Q: What are the target and the starting binder?

A: The target is a toxin from Shewanella: MPHYDLNTVKALAISTLNIVMSRSSRRDRTNLGYEMIDVQACILGLSEDQFHKTYDYEPHPADSYKISYLLNGQEHPDDLYIKFYIGSNQQLILQVLSFHSDR

The binder is an 80-residue minibinder: QTLREEYLEAFAKSDLEFYLKNKDKLTKKQLDAFVDESTKIQKEFQKATSEKEFKAIDAKAKKFFEEAKDPANLDKLADQ

Predicted complex (target, then binder):
């Protein structure tokens, strides 16, 4: 079961102003060639059956999802690993956007 | 700030306000339907290319929020 309610996550993500990217996830976005609108689309497209696992980080647990996302204009989807938490100021903190080779 | 950005910001504010006010009063099925429709309207704003289209989508969004005040309308939406 996800720690964060997915409907709440999507309600926050309706505005890109509520999506804050870590240094790691910004690097992932750049490597993928995504803009913030693409990141937003990935989050708004999440479904519960894509949930992977909750990580018990302090001070904020994080939820992760595994999805396949096709960027407009691409032939092949990207395999994404999306990890985030909700901060105390109702911001969605995106920690990871793509798979890392050590996993 | 572009016209799309202005409409999207106003929509997102209204959408989040409605969600937070009502999330404890609605069932999961009703909230799923609300969020799914919000996502579709957001995509419509992203695809729009004229002020006429933005105004039409804005009118649709206002009607959606008004209808969502009655949970039965969210049940109907969920069954589509």
């Amino acid at each position: 079961m996800p720690h964060y309610d997915l409907n709440t996550v999507k309600a926050l993500a309706i505005s890109t102003l509520n999506i804050v990217m870590s240094r790691s996830s910004r690097r992932d976005r750049t490597n993928l060639g995504y803009e913030m609108i693409d990141v937003q689309a990935c989050i708004l497209g999440l479904s519960e059956d894509q949930f992977h696992k909750t990580y018990d980080y302090e001070p904020h647990p994080a939820d992760s999802y595994k999805i396949s996302y096709l960027l407009n204009g691409q032939e092949h989807p990207d395999d994404l690993y999306i990890k985030f938490y909700i901060g105390s100021n109702q911001q969605l903190i995106l920690q990871v956007l793509s798979f890392h080779s050590d996993r | 700030q572009t016209l799309r950005e202005e409409y999207l910001e106003a929509f997102a504010k209204s959408d989040l306000e409605f969600y937070l006010k009502n999330k404890d009063k609605l069932t999961k099925k009703q909230l799923d339907a609300f969020v799914d429709e919000s996502t579709k309207i957001q995509k419509e704003f992203q695809k729009a290319t004229s002020e006429k289209e933005f105004k039409a989508i804005d009118a649709k969004a206002k009607k959606f929020f008004e209808e969502a005040k009655d949970p039965a309308n969210l049940d109907k939406l969920a069954d589509q």

Q: Where do they meet?

A: Two binder helices lie against a mostly helical target surface. Helix 1 covers the stretch from D5 to S15, while helix 2 reaches N7, K10, I14, I37, Q40, L44 and E48. All structures and binding effects here are predictions and may be mistaken.

Q: Binder Q42, in helix 2, touches target I14 and L44 and hydrogen-bonds to Q40. Is Q42→H at least as good as the start?

A: No, it is predicted to fall far short. Histidine keeps Q40 and L44 but loses I14, perhaps because its ring cannot follow glutamine's flexible path.

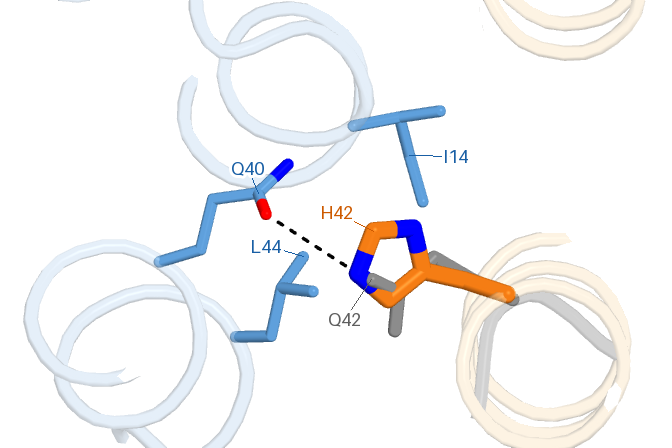
Q42→H (old side chain gray, new orange) beside target I14, Q40 and L44 (blue). Dashes in these pictures mark polar contacts in a single prediction; a bond that most other predictions lack is treated as absent in the text.

Q: Binder Y19, in helix 1, hydrogen-bonds to target D5 and T8 and lies against N7, T8 and A11. Y19→T would impair recognition. True?

A: True, severely, by prediction. No reliable binding arrangement emerges. Threonine is probably too short to replace the ring.

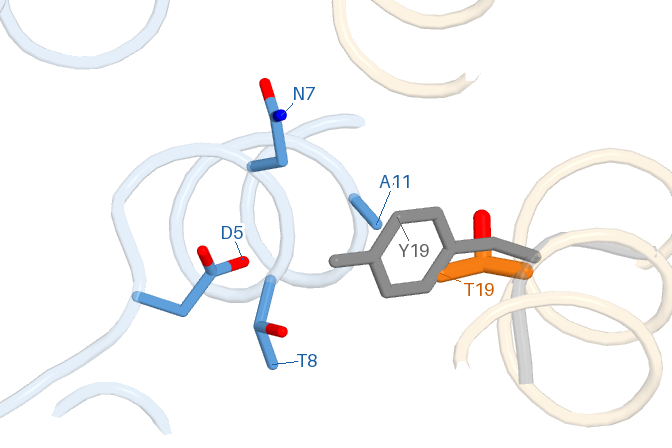
Y19→T with target D5, N7, T8 and A11.

Q: Binder L16, in helix 1, rests on target A11 and L12, and K28, in helix 2, forms a salt bridge with E48. Would L16→I/K28→Y hurt binding?

A: Yes, it's predicted to hurt badly, leaving the binder's placement uncertain. Altered branching or the lost positive charge could be responsible.

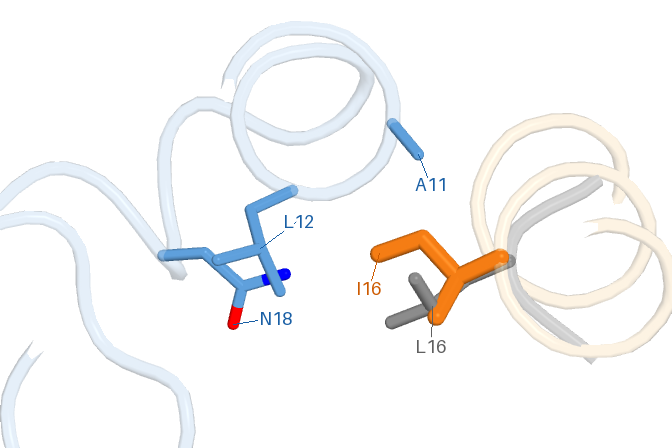
L16→I with target A11, L12 and N18.

Q: Binder A12, in helix 1, touches target I14 and S15. What would you anticipate from A12→L/K28→F, which also replaces E48's partner?

A: A steep predicted decline, with no dependable docking. Leucine may crowd the site, and phenylalanine cannot form a salt bridge, but neither is tested alone.

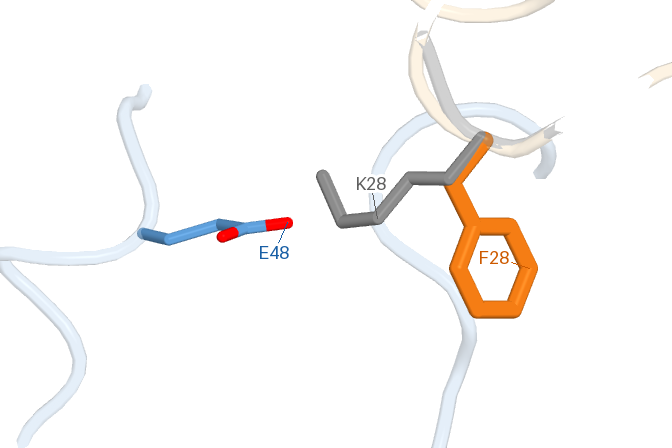
K28→F with target E48.

Q: Returning to the binder position touching I14, Q40 and L44, does Q42→R match the best design so far?

A: No, predicted binding is far weaker and the arrangement unresolved. Arginine may be too long, or its charge unwelcome beside hydrophobic residues.

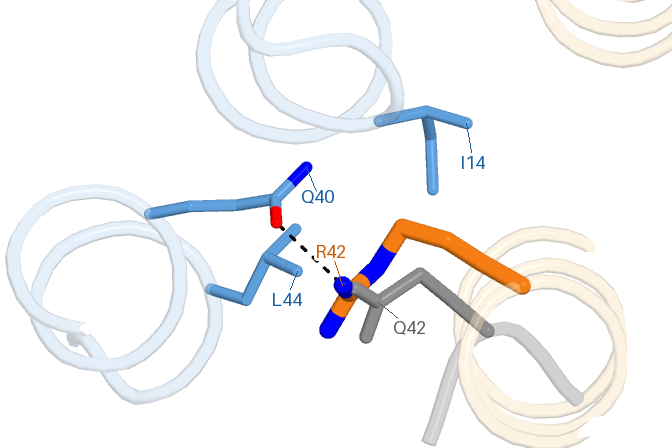
Q42→R with target I14, Q40 and L44.

Q: L16→T alone, at the contact with target A11 and L12, would impair recognition. True?

A: True, a large loss is expected, and no trustworthy complex appears. That greasy patch probably suits leucine better than a short, polar side chain.

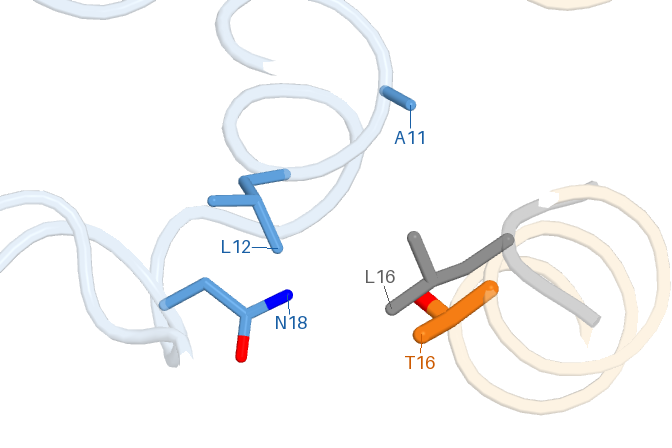
L16→T with target A11, L12 and N18.

Q: Binder T39, in helix 2, touches target L44. Would changing it along with the leucine on A11 and L12, in L16→E/T39→Q, hurt?

A: Yes, heavily, in the prediction. The binder docks differently, with E16 hydrogen-bonding to target H60 and S88 and Q39 finding no steady partner. Burying a charge at the original patch is plausibly costly.

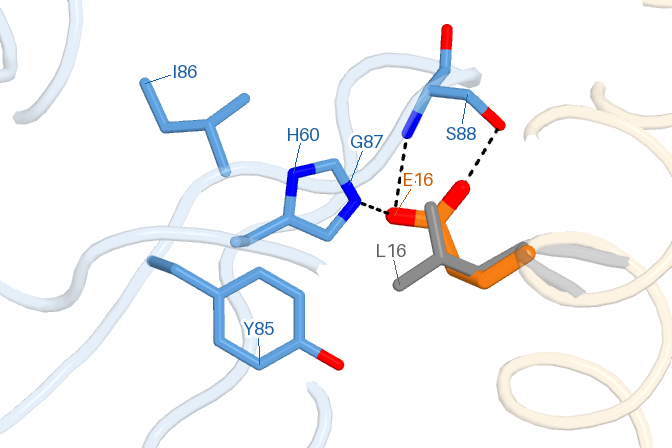
L16→E with target H60, G87 and S88.

Q: In helix 2, binder D32 hydrogen-bonds to target N7 near the like-charged E48, and V35 touches N7 and K10. What would D32→N/V35→L do?

A: Predicted binding drops sharply. N32 keeps the hydrogen bond, while L35 trades K10 for A11. Binder E9 gains target L17, but Q42 loses I14. The larger leucine may shift the helix, though either substitution could be responsible.

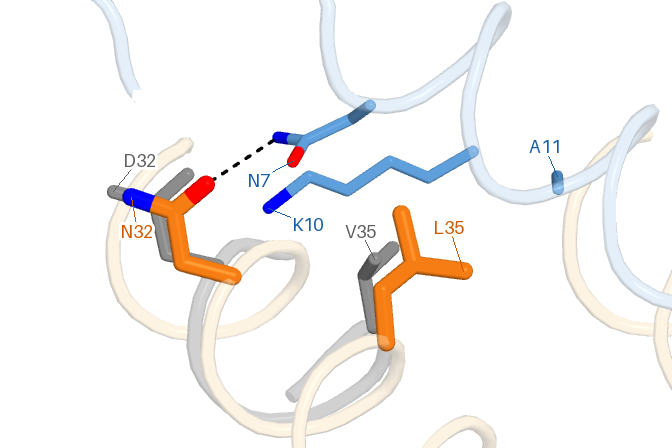
D32→N/V35→L with target N7, K10 and A11.

Q: Does Y19→T/Q42→Y, changing the contacts with both the D5–A11 stretch and I14, Q40 and L44, hold its own?

A: No, it is predicted to be far worse, with no credible placement. Y19→T alone does similar damage, so this says little about tyrosine at 42.

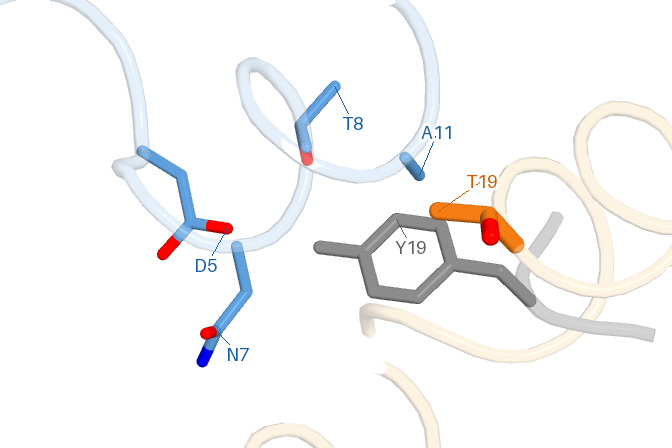
Y19→T with target D5, N7, T8 and A11.

Q: Binder D15, in helix 1, lies against target I14. D15→Q would impair recognition. True?

A: Not true; predicted recognition improves. Q15 keeps I14 and hydrogen-bonds to the backbone of A11. Binder L20 gains target L92, while Q42 loses L44. A neutral amide probably suits the hydrophobic neighbor better than a charge. This becomes the best design so far, and the base for further substitutions.

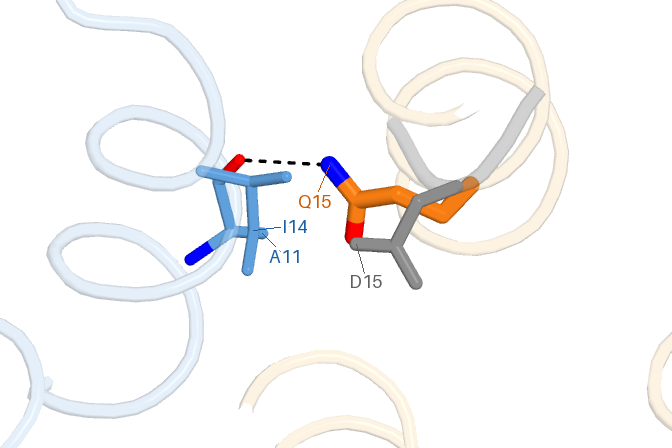
D15→Q with target A11 and I14.

Q: Binder Q42 now touches I14 and hydrogen-bonds to Q40. Would Q42→H hurt here?

A: Yes, it's predicted to hurt greatly. The Q40 bond survives, but I14 is lost again, and binder T39 and Q46 lose target L44 and I37. The hydrogen bond alone seems insufficient.

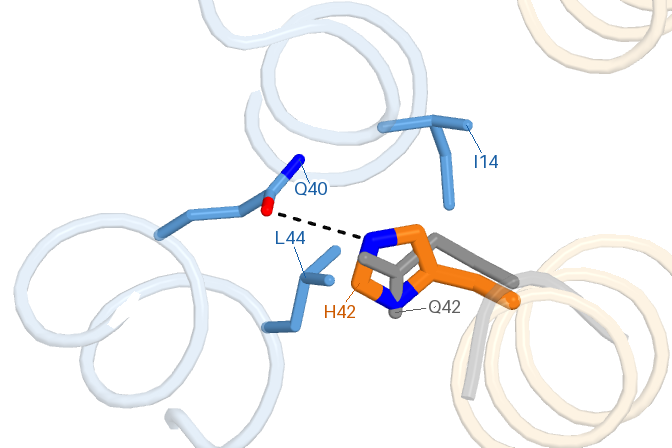
Q42→H with target I14, Q40 and L44.

Q: What would you anticipate from L16→V/D32→A, where the binder meets A11 and L12 and hydrogen-bonds to N7?

A: A large computed decline. V16 only grazes A11, and A32 only grazes N7. Binder A12 loses I14, Q15 its backbone bond, and L20 its L92 contact. Both replacements are probably too short.

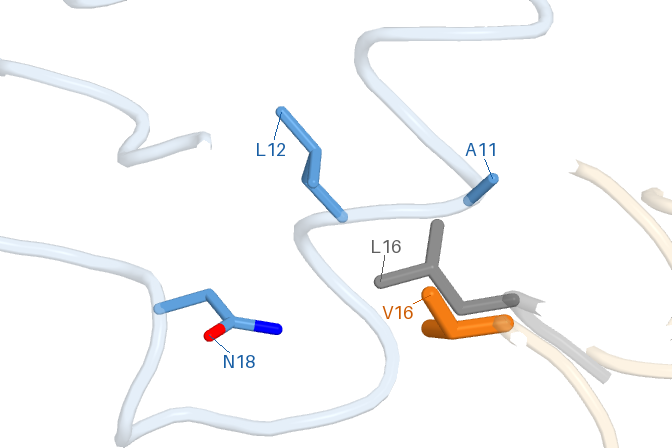
L16→V with target A11, L12 and N18.

Q: Does Y19→N/K28→H, altering the contacts with the D5–A11 stretch and the E48 salt bridge, equal the best design so far?

A: No, it falls far short in the prediction, without a convincing arrangement. Asparagine lacks the aromatic surface and histidine is mostly uncharged; either could matter.

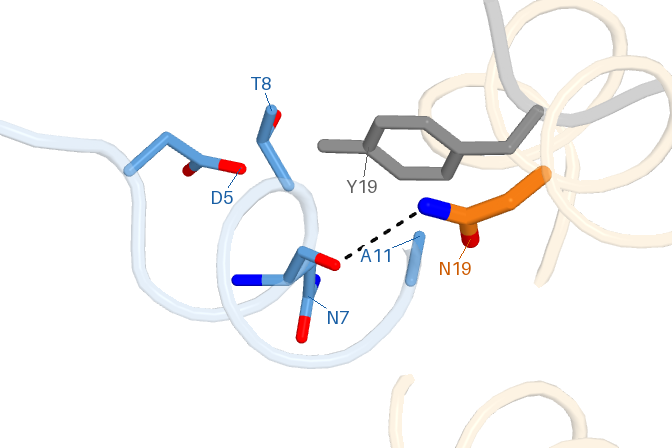
Y19→N with target D5, N7, T8 and A11.

Q: Binder K23, in helix 1, brushes target T8, and Q46, in helix 2, touches I37. K23→L/Q46→S would impair recognition. True?

A: True, the predicted impairment is severe and the docking uncertain. Serine may not reach I37, but these modest contacts don't explain so large a loss.

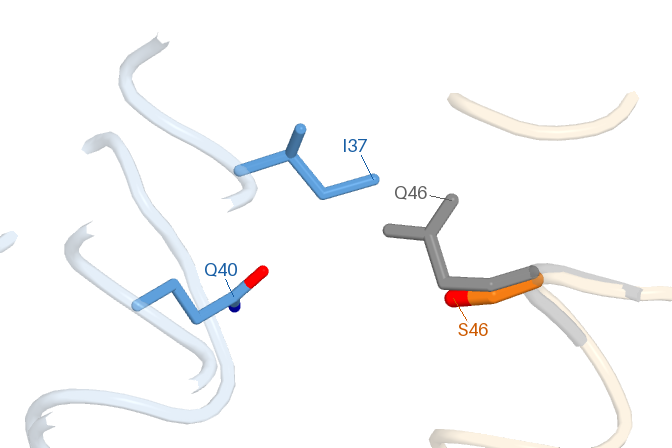
Q46→S with target I37 and Q40.

Q: Binder F11, in helix 1, presses against target I14. Would F11→L hurt?

A: Yes, it's predicted to hurt considerably, and no reliable complex emerges. Hydrophobicity alone seems inadequate; the broad ring may cover I14 or brace the binder's helices.

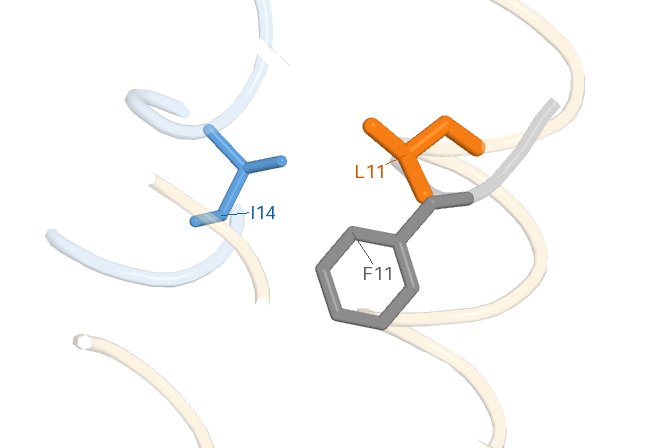
F11→L with target I14.

Q: Binder D32 hydrogen-bonds to N7, and T39 touches L44. What would you anticipate from D32→T/T39→I?

A: A predicted improvement. T32 keeps the N7 bond, and I39 touches K10 as well as L44. Removing a negative charge near E48 and adding hydrophobic surface could both help, but their shares are unknown. Both carry forward into the new best design so far.

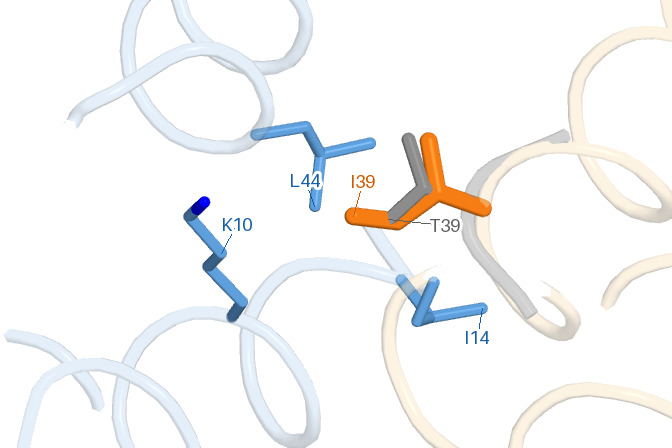
T39→I with target K10, I14 and L44.

Q: Binder Q15 touches A11 and I14 and bonds to A11's backbone, while Y19 lies on N7, T8 and A11 and bonds to D5 and T8. Is Q15→N/Y19→F at least as good?

A: Yes, it roughly matches in predicted binding, though it isn't carried forward. F19 keeps the packing without the hydrogen bonds, N15 only skims A11 and I14, and I39 loses K10. This suggests that the ring at 19 and neutrality at 15 matter more than their hydrogen bonds.

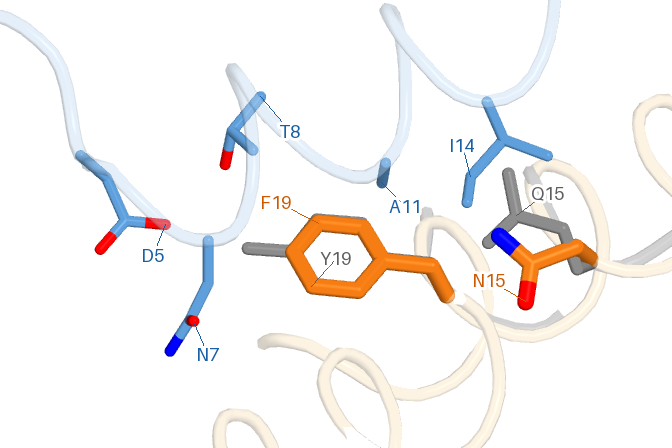
Q15→N/Y19→F with target D5, N7, T8, A11 and I14.

Q: Which design is best overall?

A: D15→Q/D32→T/T39→I, predicted to bind far better than the start, with a confidently modelled interface: QTLREEYLEAFAKSQLEFYLKNKDKLTKKQLTAFVDESIKIQKEFQKATSEKEFKAIDAKAKKFFEEAKDPANLDKLADQ

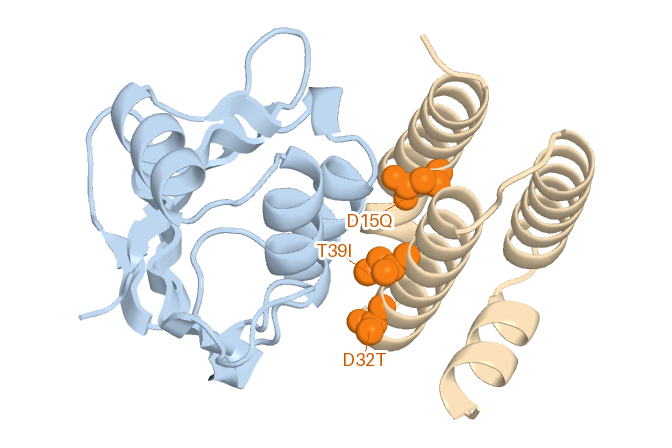
The final complex, with the target pale blue, the binder pale orange and the changed side chains as orange spheres.

Q: What does this target want from a binder?

A: The predictions favor close packing around target A11, L12 and I14. In binder helix 1, that means phenylalanine at 11, a neutral amide at 15, leucine at 16 and an aromatic ring at 19. In helix 2, they favor glutamine at 42, spanning I14 and Q40, and the pairing of threonine at 32, bonded to N7, with isoleucine at 39, against K10 and L44. Keeping A12, K23, K28, V35 and Q46 is prudent, though they change only in pairs.

The predictions argue against a negative charge at 15, a smaller side chain at 11, short or polar replacements at 16, losing the ring at 19, and histidine or arginine at 42.